# Side-chain replacements in a minibinder against a MarR family regulator

The surface covered by the binder was a mostly helical, largely hydrophobic patch with polar and charged residues around it. It was formed by the N-terminal stretch and a much later segment of the target, a MarR family winged helix-turn-helix transcriptional regulator from Negativibacillus.

Target sequence: MEQMDNLFSKYLSCLYREERKYLNRMLREQRLGSAAVRFMMYIYHNQGSNQKTVCSAMGIDEGLGTRVMRKLEEEGMIVRTNSPEDARSHLLQVTEKGEIFVQQCKQLQREFWKEVGGWLTEDQKQKVMQVMEQLAENAQQFNQQLAQKKEGGNKDGE

Starting binder, 65 residues: SKKKITFTPEEVENLKEQARKYLPPEDAKEVIEMIEEAAKEGDNDALALLLVIIFLMGSAYASRQ

Co-folded model of the target and the binder:
Amino acid sequence: MEQMDNLFSKYLSCLYREERKYLNRMLREQRLGSAAVRFMMYIYHNQGSNQKTVCSAMGIDEGLGTRVMRKLEEEGMIVRTNSPEDARSHLLQVTEKGEIFVQQCKQLQREFWKEVGGWLTEDQKQKVMQVMEQLAENAQQFNQQLAQKKEGGNKDGE
Amino acid sequence: SKKKITFTPEEVENLKEQARKYLPPEDAKEVIEMIEEAAKEGDNDALALLLVIIFLMGSAYASRQ
């Protein structure tokens, strides 16, 4: 049990780095990289989010995030509009060109995972997907519980 | 409601075959021992996690080739 837990961290890190290398290579001519892919995927699925929320949700430094989003705006992939709730905050939306880029990125990701993981049967892939979804939910819940314990302050329980 | 993941004896043998084929030999040996122990105990949760481990390990190995 504990032996398997260490393997998860090891191989998740490896696969994250290798996919990053692949995306950086495939997007070199567009002068974009894996960070651009991650931001575009998030914004595409969460249109109307503000810049701070996007950086926070992705766990990425706001300085790096600002530079990546500025580049995406310059390339015509996203647009920023003023927030009705805070005129100094901008809401992010994907353009038509940005949607085409998102579909390109999805295709690149499909090719990567077909190459490295296409040896599983369809039934095995479904089981893997189900387990990975549960693990992601558990991780989010665990982090939420830790944040709540710090804010709520613990009372001596009986 | 989530479907419970289970493994038949045939599916357990398939897991071991996948480990032999797609993992480096020393890793395959260790993973196969874990599969056999989990199957002996009827531990479907452990088998499901081992399937994910096989996927991650085999994919990581393939990604560096």

All structures and binding changes here came from computer predictions of the interface, and none was measured.

At the start, the binder's third helix lay across target residues Phe8, Tyr11, Leu15, Val116 and Val128. Its first helix reached target Trp119, and its N-terminal loop ran past target Lys127 and Gln130. Each round made one replacement in the binder and compared it with the baseline, the best design up to that point.

## Round 1: Val52Met

Computed against the baseline, Val52Met was strongly negative for binding. In the binder's third helix, Val52 sat against target Phe8, Val128 and Val131. Methionine kept these neighbours and reached target Met132, but distant contacts disappeared, including the backbone hydrogen bond from binder Thr6 to target Lys127. The longer side chain may have crowded an already filled site and shifted the binder. Valine stayed.

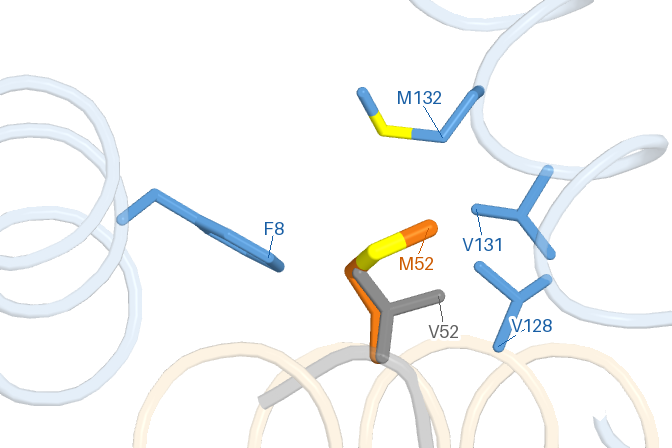
Val52Met, with the old side chain in gray, the new one in orange, and target Phe8, Val128, Val131 and Met132 in blue. Throughout, dashed lines are the polar contacts of just the one model drawn; a bond that most other predictions lack is treated as absent in the text.

## Round 2: Ala46Tyr

I'd call Ala46Tyr neutral for predicted binding. Binder Ala46, early in the third helix, only grazed target Met1, whereas tyrosine rested on target Met4. Meanwhile, binder Glu30 and Met34 lost target Gln3, and binder Leu49 lost target Phe8. The gain and the losses plausibly cancelled, and the baseline was unchanged.

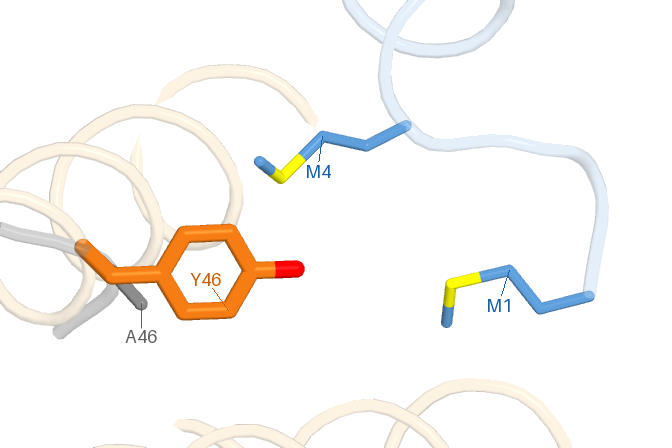
Ala46Tyr beside target Met1 and Met4.

## Round 3: Phe55Val

If tested, Phe55Val would be expected to come out far behind the baseline. From the binder's third helix, the Phe55 ring reached target Trp113, Leu120 and Val128. Valine retained the aliphatic partners but missed the tryptophan, and binder Leu49 and Ile53 lost target Phe8 and Leu7, respectively. A short, branched side chain seemed unable to fill the ring's space, so phenylalanine remained.

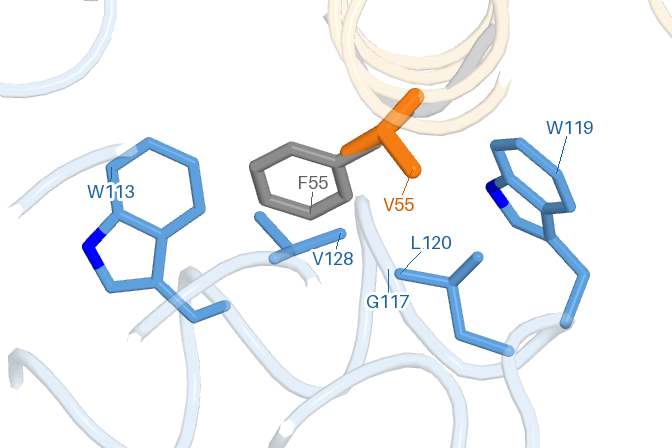
Phe55Val among target Trp113, Gly117, Trp119, Leu120 and Val128.

## Round 4: Phe7Tyr

The Phe7Tyr variant was predicted to leave the binder much less able to bind. In the binder's N-terminal loop, Phe7 lay against target Lys127, while tyrosine made no lasting contact. The backbone hydrogen bonds from binder Lys3 to target Gln130 and from binder Thr6 to target Lys127 also went. This suggested that accommodating the added hydroxyl displaced the loop, and the replacement was dropped.

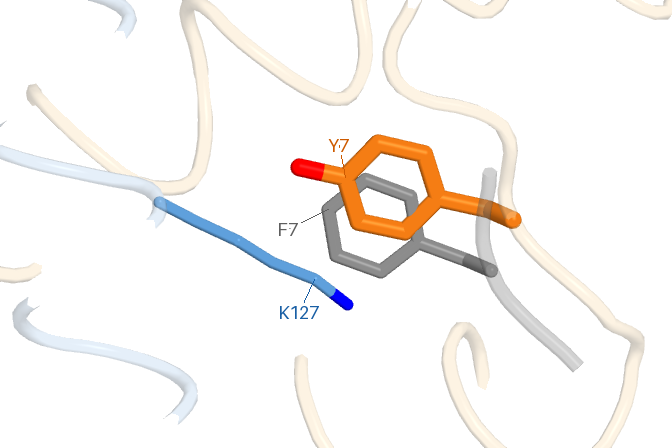
Phe7Tyr near target Lys127.

## Round 5: Ala60Lys

The computed effect of Ala60Lys on binding was strongly negative relative to the baseline. Binder Ala60, late in the third helix, nestled among target Tyr11, Cys14 and Leu15. The lysine variant could not be placed reliably on the target, leaving no new contacts to interpret. The cost of putting a charge among nonpolar neighbours was one possible cause. Alanine was retained.

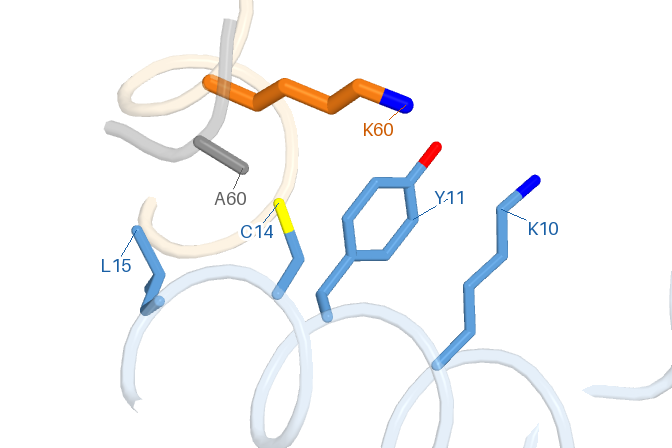
Ala60Lys with target Lys10, Tyr11, Cys14 and Leu15.

## Round 6: Val52Ile

On the prediction, I'd call Val52Ile a loser for binding by a wide margin. Like methionine, isoleucine added target Met132 to valine's contacts. Again binder Met34 lost target Gln3, and binder Ala60 lost target Cys14. Even one extra carbon appeared too much for this site, and the starting design remained the baseline.

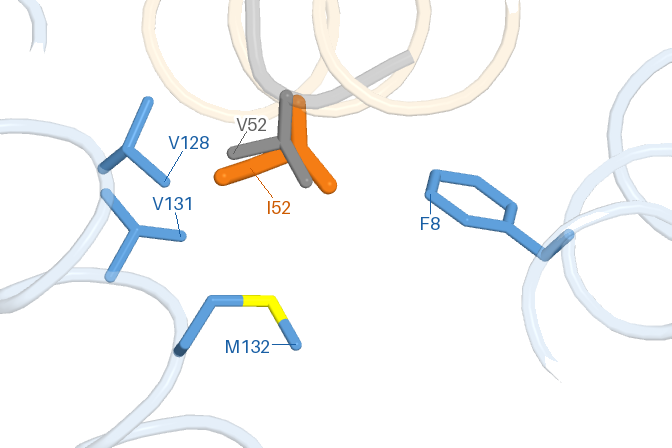
Val52Ile among target Phe8, Val128, Val131 and Met132.

## Round 7: Tyr22Leu

In a test, Tyr22Leu would be expected to fall behind the baseline. Tyr22, in the binder's first helix, leaned on target Trp119. Leucine did too, and binder Phe55 gained contact with the same tryptophan, so the contacts did not explain the decline. A flat ring may suit the indole better than a branched aliphatic group. Leucine was not kept.

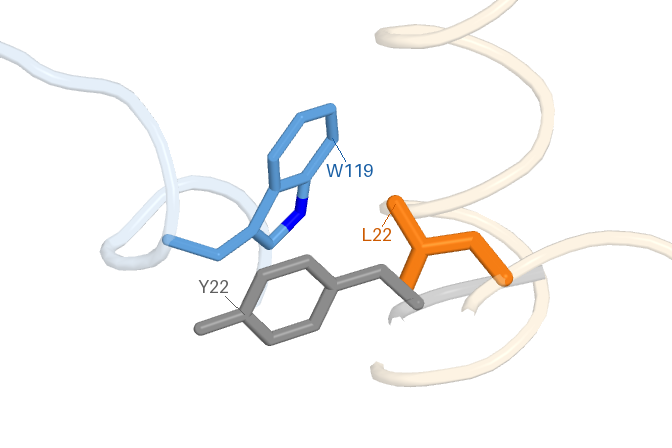
Tyr22Leu next to target Trp119.

## Round 8: Ala62Lys

The Ala62Lys variant was predicted to leave the binder better able to bind. Near the end of the binder's third helix, Ala62 touched target Val116. Lysine preserved that contact, lay along target Glu115 and formed a salt bridge with it, although binder Met34 lost target Gln3. Its hydrocarbon stem and charged tip probably suited this boundary between nonpolar and acidic surface. Ala62Lys entered the baseline.

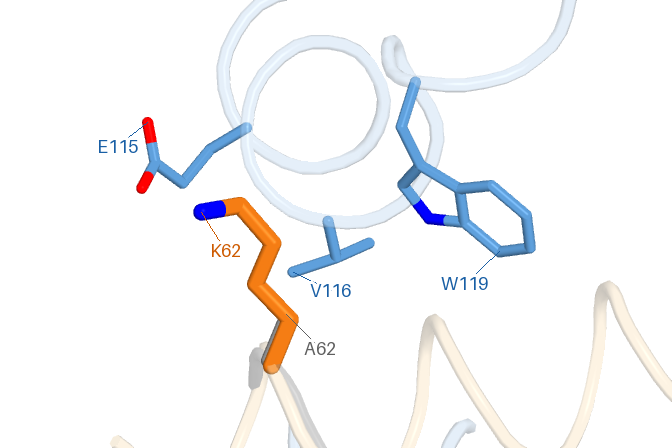
Ala62Lys with target Glu115, Val116 and Trp119.

## Round 9: Ile5Glu

Computed against the new baseline, Ile5Glu was strongly negative for binding. Ile5, in the binder's N-terminal loop, rested on target Lys127 and Gln130. Glutamate kept only the lysine contact, without forming a salt bridge, and the backbone hydrogen bond from binder Lys3 to target Gln130 was lost. Nonpolar packing seemed to hold the loop better than an opposite charge did, and isoleucine stayed.

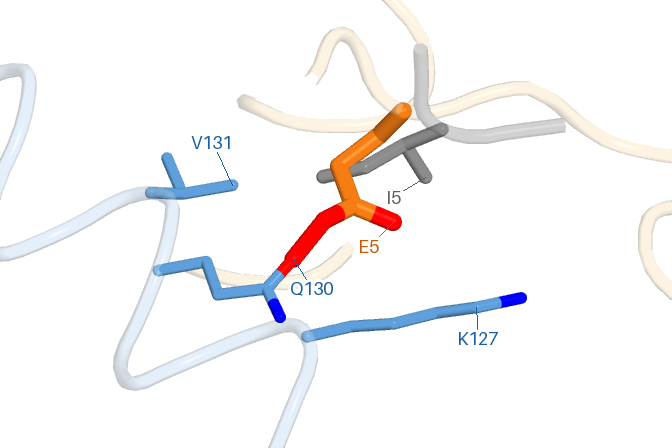
Ile5Glu beside target Lys127, Gln130 and Val131.

## Round 10: Tyr22His

I'd call Tyr22His a winner for predicted binding. Histidine maintained tyrosine's contact with target Trp119. In addition, binder Gln18 gained a hydrogen bond to that tryptophan's backbone, and binder Phe55 reached target Gly117. The smaller ring may have let neighbouring residues settle closer while preserving the flat face that leucine lacked. The baseline now carried Tyr22His and Ala62Lys.

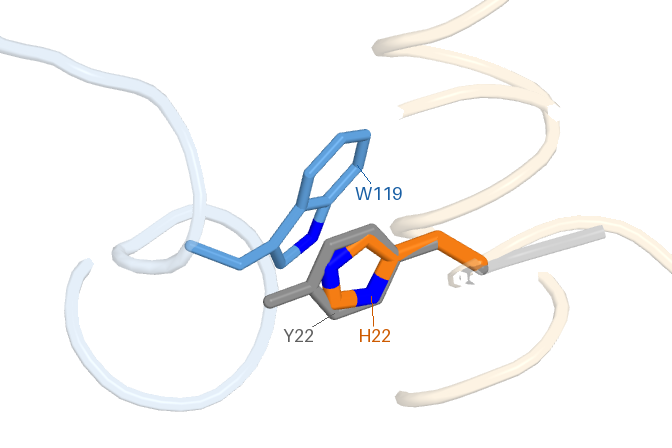
Tyr22His next to target Trp119.

## Round 11: Gly58Leu

If tested, Gly58Leu would be expected to trail far behind the baseline. Gly58, in the binder's third helix, only brushed target Val116 and Trp119. Leucine pressed on the tryptophan, but binder His22 lost its contact there, and binder Phe55 and Lys62 stopped packing against target Gly117 and Glu115, respectively. The space above glycine apparently allowed these neighbours to fit. Glycine was kept.

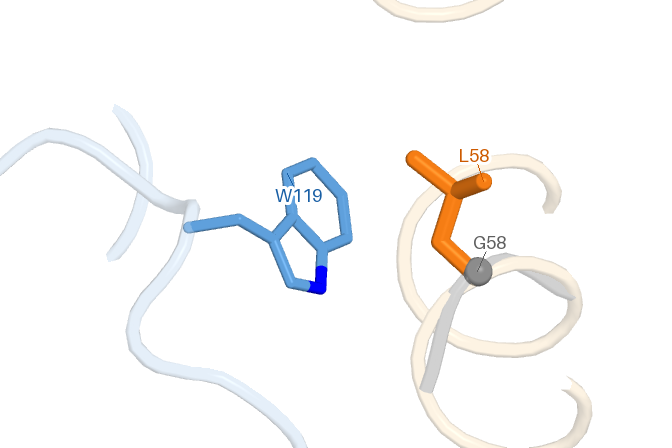
Gly58Leu beside target Trp119.

## Round 12: Phe55Tyr

The Phe55Tyr variant was modelled as about equally able to bind. Tyrosine kept target Gly117, Leu120 and Val128, exchanged target Trp113 for Trp119, and hydrogen-bonded to the backbone of that glycine. The new bond may only have repaid the cost of removing the hydroxyl from water. The baseline retained phenylalanine.

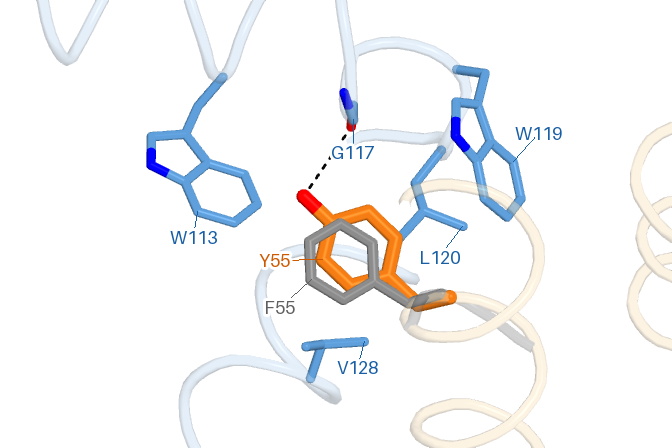
Phe55Tyr among target Trp113, Gly117, Trp119, Leu120 and Val128.

## Round 13: Ser63Lys

Compared with the baseline, Ser63Lys was computed to be negative for binding. Ser63, near the binder's C-terminus, fitted against target Glu18 and Val116. Lysine found no stable partner despite the nearby glutamate, and binder Lys62 lost its packing and salt bridge with target Glu115. A long side chain with another positive charge may have unsettled the helix end. Serine stayed.

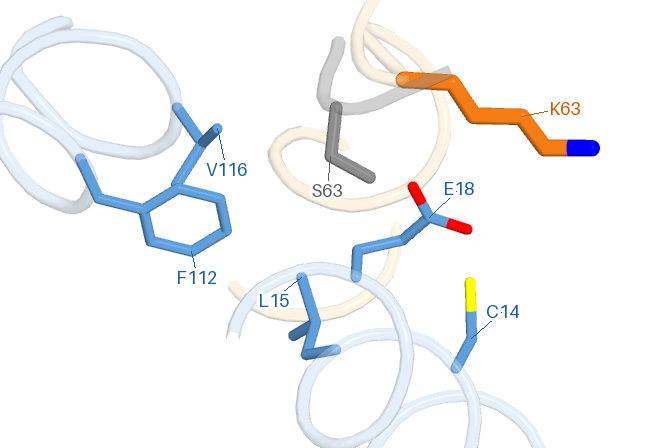
Ser63Lys with target Cys14, Leu15, Glu18, Phe112 and Val116.

## Round 14: Ala60Phe

I'd call Ala60Phe neutral for modelled binding. Phenylalanine touched target Tyr11, Cys14 and Leu15, just as alanine had. Binder Lys2 gained salt bridges to target Glu133 and Glu137, while binder Lys62 lost its bridge to target Glu115. Tolerance of a large ring suggested that lysine's earlier difficulty here lay more in charge than in size. The replacement was not carried forward.

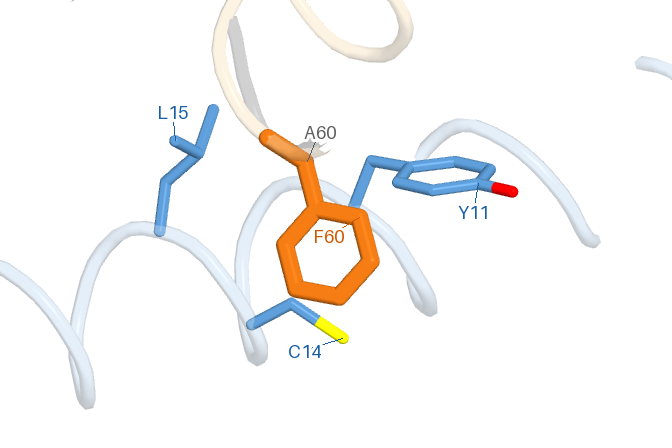
Ala60Phe against target Tyr11, Cys14 and Leu15.

## Round 15: Phe55Ile

Put to a test, Phe55Ile would be expected to finish far behind the baseline. Phenylalanine contacted target Trp113, Gly117, Leu120 and Val128, but the isoleucine variant gave no trustworthy bound arrangement. Taken with valine and tyrosine, this pointed to a need for an aromatic ring's reach, or to poor tolerance of branching near the helix backbone. The baseline stood.

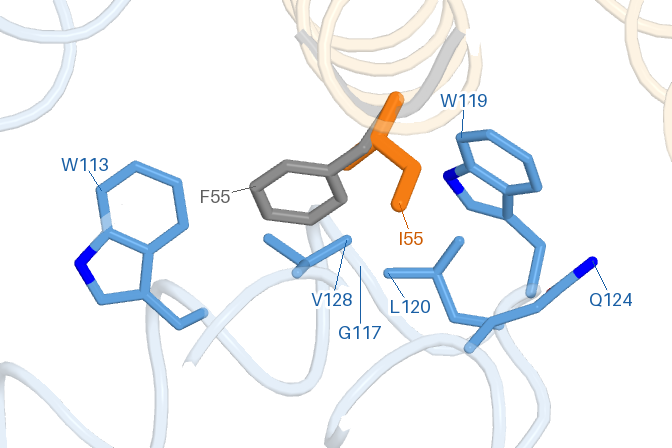
Phe55Ile with target Trp113, Gly117, Trp119, Leu120, Gln124 and Val128.

## Round 16: Ile53Leu

The Ile53Leu variant was predicted to make the binder better able to bind. At this third-helix position, both isomers touched target Met4, Leu7 and Phe8. The gains were nearby: binder Leu49 reached target Phe8 and Leu135, and binder Val52 reached target Met132 without being enlarged. Leucine branches farther from the backbone and favors helices, which may have helped this segment seat. Ile53Leu joined the baseline.

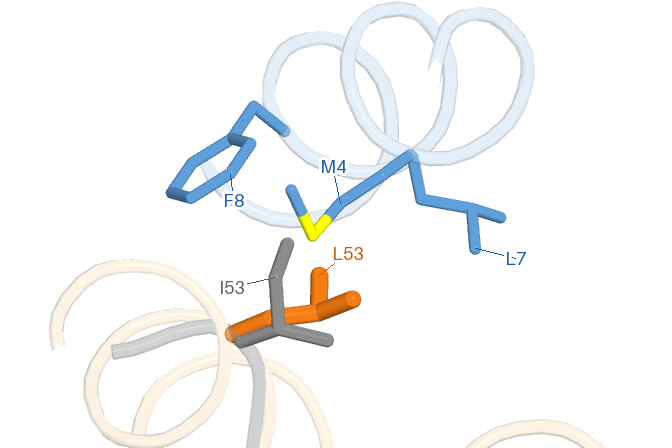
Ile53Leu against target Met4, Leu7 and Phe8.

## Round 17: Arg64Ile

Computed against that baseline, Arg64Ile was flat for binding. Arg64, at the end of the binder's third helix, lay against target Cys14 and Glu18. Isoleucine kept only the glutamate contact, and binder Leu49 lost target Met4. These contacts seemed to contribute little, and arginine was left in place.

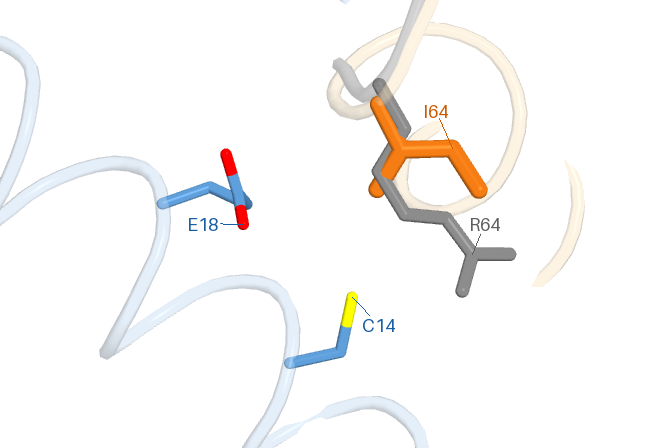
Arg64Ile near target Cys14 and Glu18.

## The design with Tyr22His, Ile53Leu and Ala62Lys

The best design overall combined Tyr22His, Ile53Leu and Ala62Lys. It was predicted to bind far better than the starting design, and its interface was modelled with confidence.

Final sequence: SKKKITFTPEEVENLKEQARKHLPPEDAKEVIEMIEEAAKEGDNDALALLLVLIFLMGSAYKSRQ

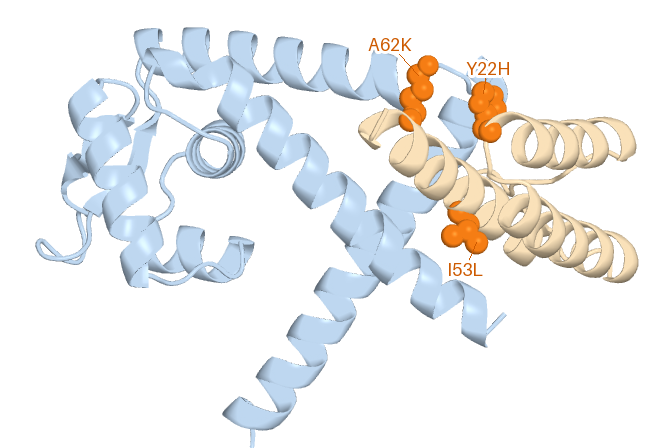
The whole final complex, with the target in pale blue, the binder in pale orange, and the Tyr22His, Ile53Leu and Ala62Lys side chains as orange spheres.

## What this target wanted from a binder

The predictions favored a closely fitted hydrophobic third helix. Binder Leu49, Val52, Leu53 and Leu56 gathered around target Phe8, while binder Phe55 reached from target Trp113 to Val128. Among the side chains tried, the binder did best with valine at 52, leucine at 53, an aromatic ring at 55, glycine at 58 and a nonpolar residue at 60.

Around that core, they favored histidine at binder position 22 against target Trp119, serine at 63, and lysine at 62 beside target Glu115 and Val116. That lysine still packed there in the final model, although its salt bridge was no longer evident. Binder Ile5 and Phe7 appeared to support the loop's backbone hydrogen bonds to the target.

The predictions argued against extra bulk at binder positions 52 and 58, valine or isoleucine at 55, leucine at 22, lysine at 60 or 63, and more polar residues at 5 and 7. A new local contact often came with losses elsewhere, whereas the favored replacements at 22 and 53 kept their own partners while other binder residues gained new ones.